Substitutions in a nanobody designed against a YCII-related protein

Target, a YCII-related domain-containing protein from Actinomycetes (possibly a single domain of it): MAEYFLVTQIPGPAWDESRPRREQDGWDEHATFVDGLVNEGVVVFGGPVGDPDFGPALLVFHAENETEIRRCLAGDPWMETILIIEGIQPWSIWVGTPPG

Starting nanobody: QVQLVESGGGSVQAGGSLRLSCAASGVIEIIRFLGWFRQAPGKQREFVAAIDSRDGTLYYADSVKGRFTITRDNAKNTMYLQMDSLKPEDTAVYYCNALRILSDGRAYDYWGQGTQVTVSS

Modelled complex:
């Protein structure tokens, strides 16, 4: 049964702090990949937290478990280079309705 | 609060090898990733390789995988980049880099002065 998860991503070793997010190498491929996860319904919504150019990213997943989330993200050309996963946390929605 | 000093650059013919060193000093316990970037004339600075200080995981750019090896001597606080099978495309200034992850999740970088690597055909 699919559940909601908060997935936090922080800059990885290839992140160049002198360039904003959309100027990091491979942005177009990364953006296309994440859009694909949204179209498949695996990612509900997400984006940068705090500073949109330099801050971490938060993605809300709707998935069976953490293993599936890591498998999905393994296809992202930014995974383990420009960004790394800092945390994956189950998220119980007690109030409100997920967007989208 | 972190100082990085590179050495080992120079000139070699294509197919040759070089070994770069980066000595780290200061408050080195705050560093998350220790690694190398390079910049060729007229190009953007690009990632080469890194070591995760937390668990020792190694990262390499696709263009150098299988040819470059990054290692670290914790006793000397020194990182090495062994560069084998060098190509003219590897010609660049190589910068030692230390990346700290701040409490708000942003990166803060420390940079060395750079060392020139020239590969002639």
């Amino acid at each position: 049964m699919a559940e909601y998860f908060l997935v936090t991503q922080i800059p990885g070793p290839a992140w160049d702090e002198s360039r904003p997010r959309r100027e990091q190498d491979g942005w177009d491929e990364h953006a296309t990949f994440v859009d694909g996860l949204v179209n498949e319904g695996v990612v509900v919504f997400g984006g940068p937290v705090g500073d949109p150019d330099f801050g971490p990213a938060l993605l809300v997943f709707h998935a069976e478990n953490e293993t599936e989330i890591r498998r999905c993200l393994a296809g992202d050309p930014w995974m383990e280079t420009i960004l790394i996963i800092e945390g994956i946390q189950p998220w119980s929605i007690w109030v409100g309705t997920p967007p989208g | 609060q972190v100082q990085l000093v590179e050495s080992g650059g120079g000139s070699v013919q294509a197919g040759g090898s070089l070994r770069l060193s980066c000595a780290a000093s200061g408050v080195i316990e705050i560093i998350r990733f220790l690694g190398w970037f390079r910049q060729a004339p007229g190009k953007q600075r690009e990632f080469v390789a890194a070591i995760d200080s937390r668990d020792g995981t190694l990262y390499y750019a696709d263009s150098v995988k299988g040819r470059f090896t990054i290692t670290r001597d914790n006793a000397k606080n020194t990182m090495y980049l062994q560069m084998d099978s060098l190509k003219p495309e590897d010609t660049a200034v190589y910068y030692c880099n230390a990346l700290r992850i701040l409490s708000d999740g942003r990166a803060y970088d420390y940079w060395g002065q750079g060392t020139q690597v020239t590969v002639s055909s």

The site centered on the target's I10–R19 stretch, which runs from a strand into a loop, with D51, F54, E80, I84 and E86 nearby. Nanobody F33, F37, F47 and Y59 gathered around target G12–A14, R45 paired with target D16, and CDR3 lay against target I10, P11, E17 and F54. Residues are numbered sequentially along each chain, not by an antibody scheme. All structures and binding effects described here were computed, and none was measured.

Candidate 1. G105F/A107S was predicted to bind about as well as the starting design, which remained the running best. In CDR3, G105 had only grazed the target, whereas phenylalanine packed against target T8, I10, P56 and E86. S107 kept alanine's contact with target P11 and added a hydrogen bond to target E17, while nanobody D109 no longer sat close to that like charge. These apparent gains brought no net benefit.

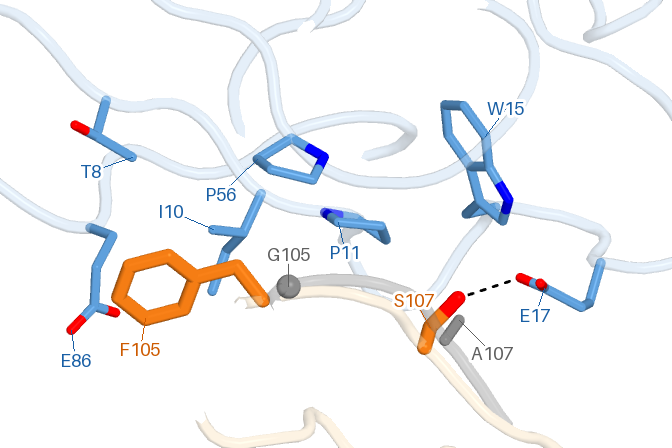
G105F/A107S near target T8, I10, P11, E17, P56 and E86, with old side chains in gray, new ones in orange and target residues in blue. Throughout, dashed lines are the polar contacts of just the one model drawn; a bond that most other predictions lack is treated as absent in the text.

Candidate 2. D109S was more likely to bind, by the model, and became the running best. The CDR3 aspartate had placed a negative charge beside target E17. Serine kept the contact without the charge, so relief of repulsion was the probable cause.

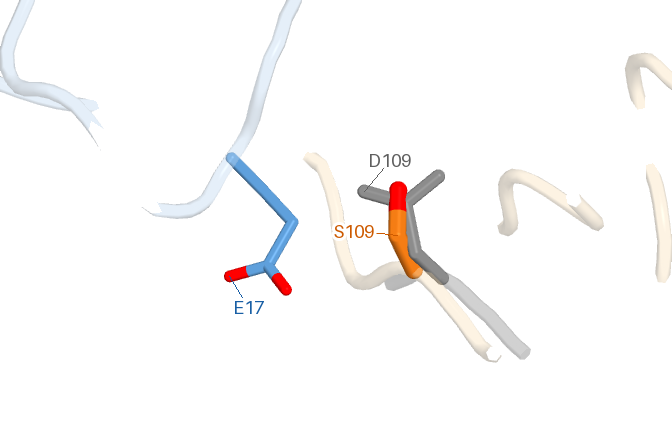
D109S beside target E17.

Candidate 3. L99D/R106K left predicted binding about the same and was not kept. Both residues lay in CDR3. Aspartate at 99, like leucine, merely brushed the target loop around G12. K106 retained arginine's packing on target D51 and F54 and formed a salt bridge with D51, but nanobody I101 lost contact with target P11.

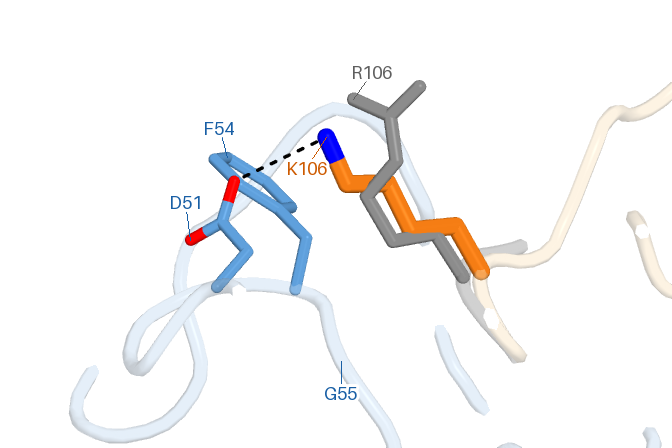
R106K with target D51, F54 and G55.

Candidate 4. A107S, this time alone, was predicted to bind worse than the running best. Serine still touched target P11 but lacked the hydrogen bond seen in candidate 1. Nanobody I101 lost P11, and R45 lost a backbone hydrogen bond to target R19. A hydroxyl with no partner on the target may have suited this spot less well than alanine's methyl group.

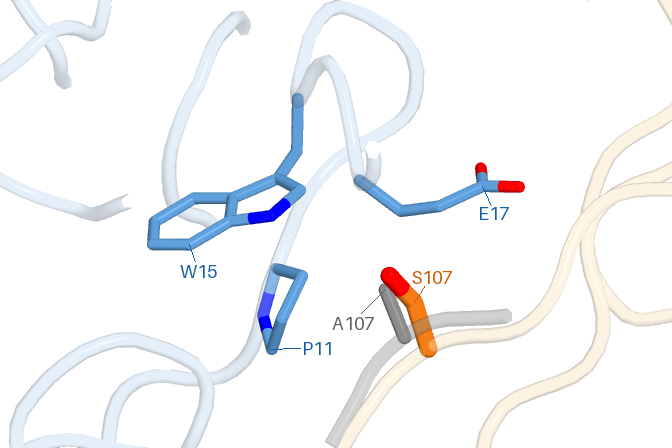
A107S with target P11, W15 and E17.

Candidate 5. R54N/Y59R was, by the model, about as likely to bind as the running best and was set aside. In CDR2, N54 gave up arginine's marginal contact with target E86. R59 preserved tyrosine's packing on target P13 and E80, adding a salt bridge to E80 and a hydrogen bond to its backbone. The effects of the two substitutions could not be separated.

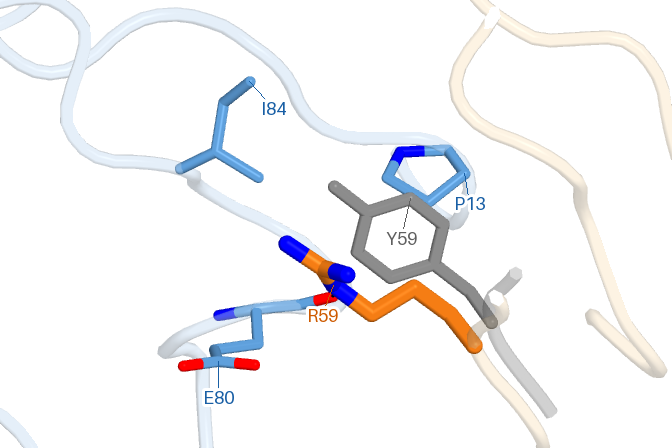
Y59R with target P13, E80 and I84.

Candidate 6. R54K made no appreciable difference to predicted binding and was not adopted. Lysine turned the faint contact with target E86 into a salt bridge, but nanobody R45 lost its bonds to target D16 and R19. The gain and losses may have cancelled.

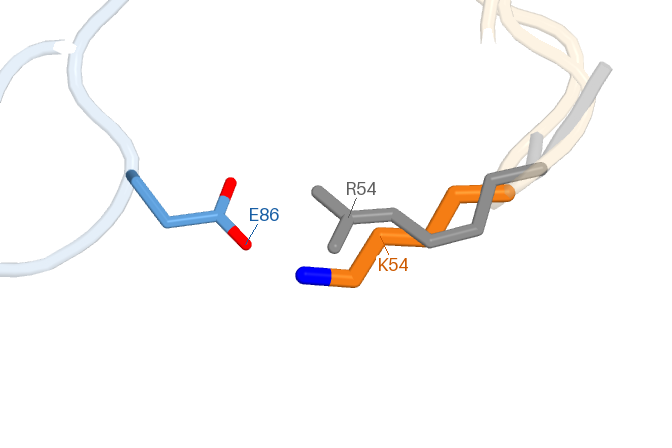
R54K beside target E86.

Candidate 7. A50V was predicted to bind far worse. Both alanine and valine at this CDR2 position packed on target P13, but with valine, nanobody F37 lost target A14 and Y59 lost target E80. The branched side chain probably needed more room than was available, shifting the neighboring contacts.

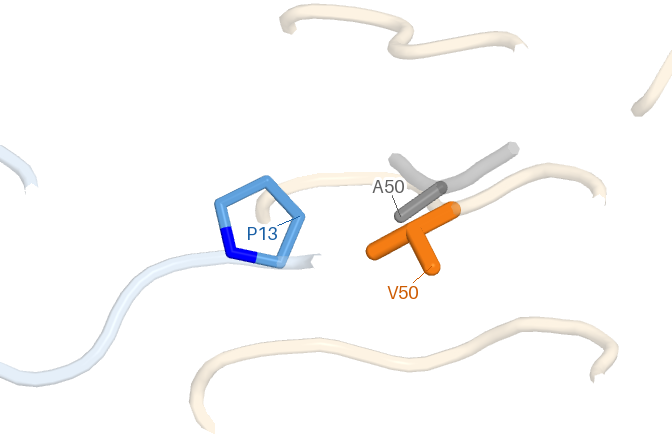
A50V against target P13.

Candidate 8. With D52N, predicted binding was essentially unchanged, and the running best stood. Neither residue at this CDR2 position touched the target consistently, which may explain why removing the charge mattered little. A hydrogen bond appeared elsewhere, between nanobody W111 and target E17.

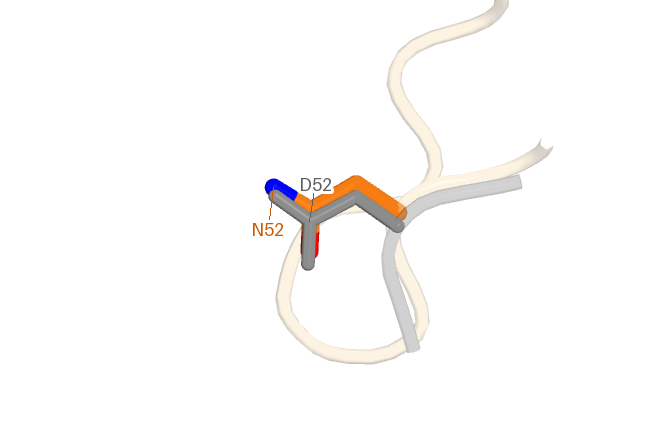
D52N, with no target residue close enough to be drawn.

Candidate 9. S109Y was less likely to bind, by the model. Tyrosine still packed on target E17 and reached the backbone of target W15 with a hydrogen bond, while nanobody W111 bonded to E17. However, the I101 contact with target P11 and the R45 bond to target R19 disappeared. Accommodating the large ring may have cost more than the new bonds returned.

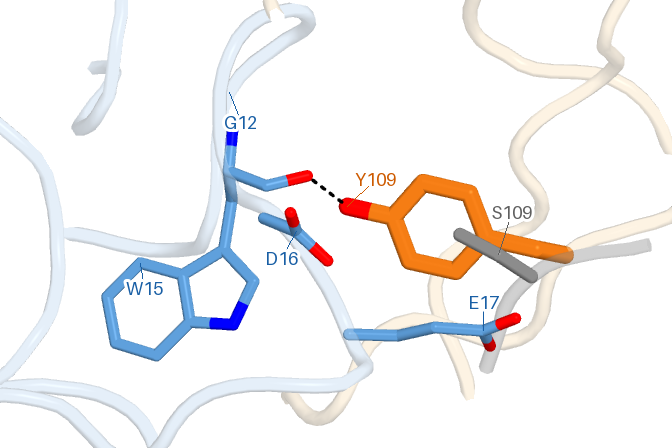
S109Y with target G12, W15, D16 and E17.

Candidate 10. A50P was predicted to bind far worse than the running best. Proline stayed against target P13, but nanobody F47 exchanged P13 for target T81, and R45 lost its bonds to target D16 and R19. As with valine, extra bulk was a plausible cause, and proline may also have strained the backbone.

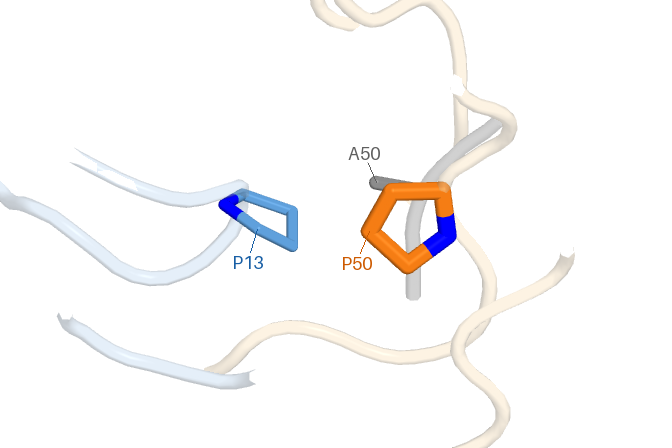
A50P against target P13.

Candidate 11. A50D/S109N was far less likely to bind, by the model. The previous residues had touched target P13 and E17, respectively, but this candidate could not be placed reliably on the target, so its contacts were unknown. Candidates 7 and 10 cast suspicion on the larger, charged residue at 50, although S109N was never tested alone.

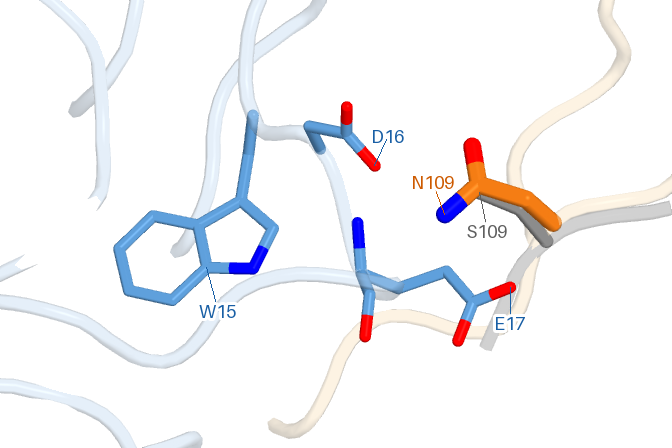
S109N with target W15, D16 and E17.

Candidate 12. R54T was predicted to bind no better and no worse, and was not retained. Threonine lacked even arginine's light contact with target E86, and nanobody A50 no longer packed on target P13. Together with candidates 5 and 6, this suggested that position 54 contributed little at this stage.

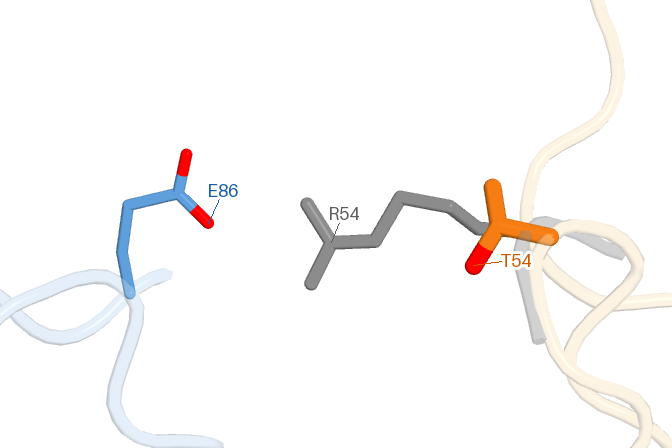
R54T near target E86.

Candidate 13. Y59K was predicted to bind better and joined D109S in the running best. Lysine kept tyrosine's packing on target P13 and E80 and added a salt bridge to E80, while nanobody W111 gained a hydrogen bond to target E17. Charge complementarity probably helped but was not the whole explanation, since arginine had made the same bridge, alongside R54N, without net gain. The contacts did not account for that difference.

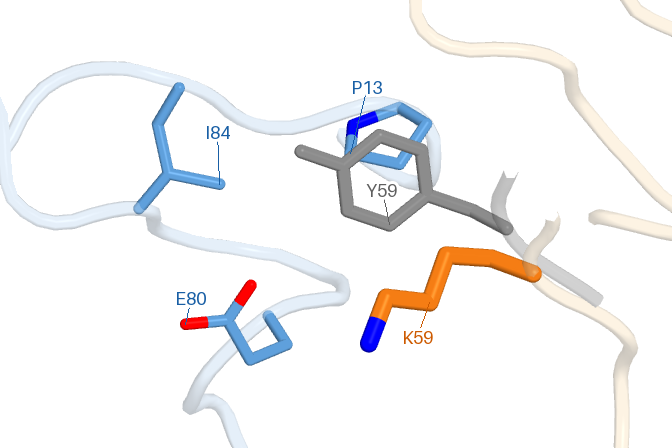
Y59K with target P13, E80 and I84.

Candidate 14. I101S left the modelled likelihood of binding about level and was not carried forward. The CDR3 isoleucine had packed on target I10 and P11, whereas serine only skimmed I10. This hydrophobic contact was apparently dispensable, so its loss probably did not by itself explain candidates 4 and 9.

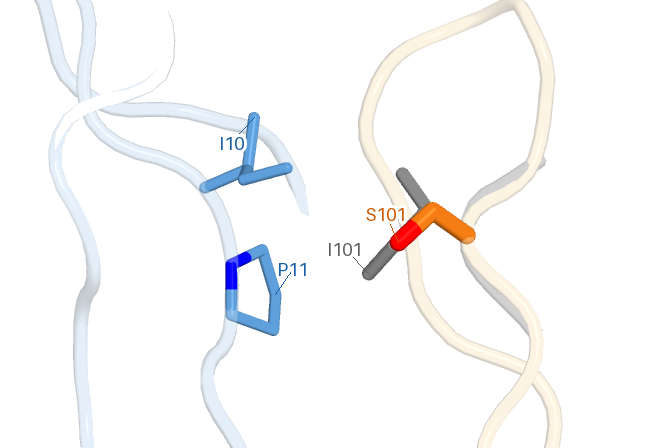
I101S with target I10 and P11.

Candidate 15. L99K/Y108D was more likely to bind, by the model, and became the running best. Leucine had scarcely reached target G12 and W15. Lysine packed on target G12 and P13, hydrogen-bonded to the W15 backbone and formed a salt bridge with E17. D108 made a backbone hydrogen bond to E17, where tyrosine had had no stable contact. Nanobody R54 also paired with target E86 and A107 touched E17, while I101 lost P11 and W111 lost E17. Lysine's length and charge appeared well suited to this acidic loop, but neither substitution was tested alone.

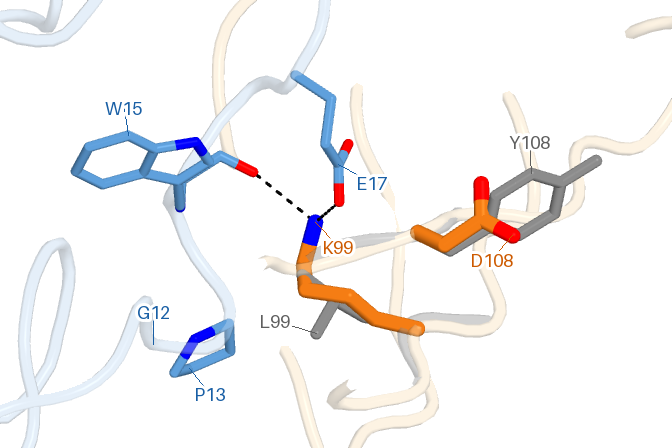
L99K/Y108D with target G12, P13, W15 and E17.

Candidate 16. A107T was predicted to bind about as well as the running best and was not kept. Threonine held target P11 and replaced alanine's packing on target E17 with a hydrogen bond, while nanobody K59 lost contact with target P13. As in candidate 1, a hydroxyl at 107 that bonded to E17 was tolerated without benefit.

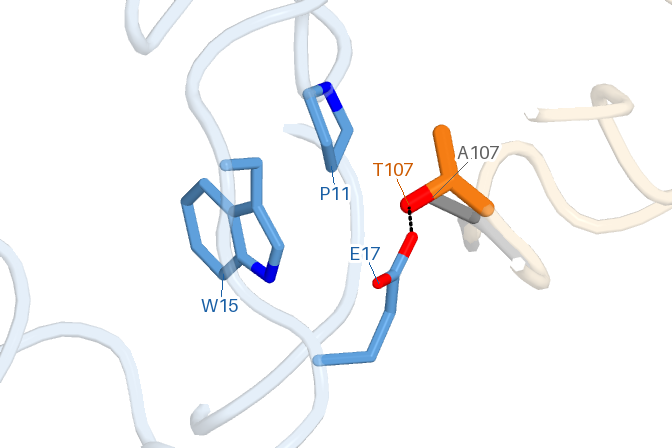
A107T with target P11, W15 and E17.

The best design overall was candidate 15, carrying Y59K/L99K/Y108D/D109S. It was predicted to bind far better than the starting nanobody, and its interface was modelled with confidence.

Final nanobody: QVQLVESGGGSVQAGGSLRLSCAASGVIEIIRFLGWFRQAPGKQREFVAAIDSRDGTLKYADSVKGRFTITRDNAKNTMYLQMDSLKPEDTAVYYCNAKRILSDGRADSYWGQGTQVTVSS

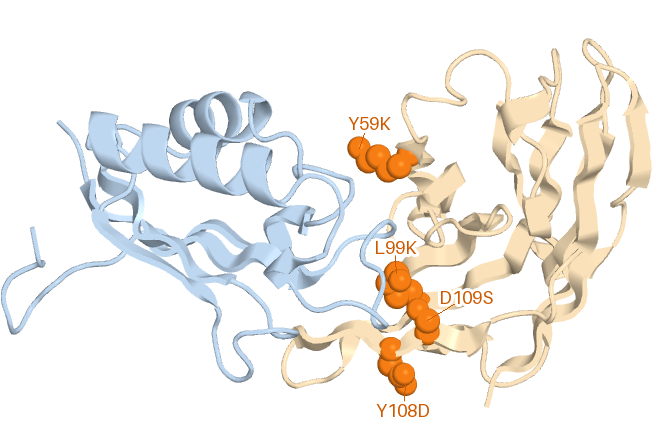
The final complex, with the target in pale blue, the nanobody in pale orange and the side chains that differ from the start as orange spheres.

The predictions favored a close nonpolar fit around target G12–A14, supplied by nanobody F33, F37 and F47, with a small alanine at 50. Around that core, they favored positive side chains facing the target's acidic residues: K59 at E80 and, in combination with D108, K99 at E17. R45 at target D16 and R32 at target E86 fitted the same pattern, though neither was varied. Near target E17, the preferred nanobody residues were a small, neutral serine at 109 and alanine at 107, while positions 52, 54 and 101 tolerated the changes tried. The predictions argued against a larger residue or proline at 50, an acid or a bulky ring at 109, and a hydroxyl at 107 with no target partner. New salt bridges and hydrogen bonds did not reliably improve predicted binding, particularly when established contacts were lost elsewhere.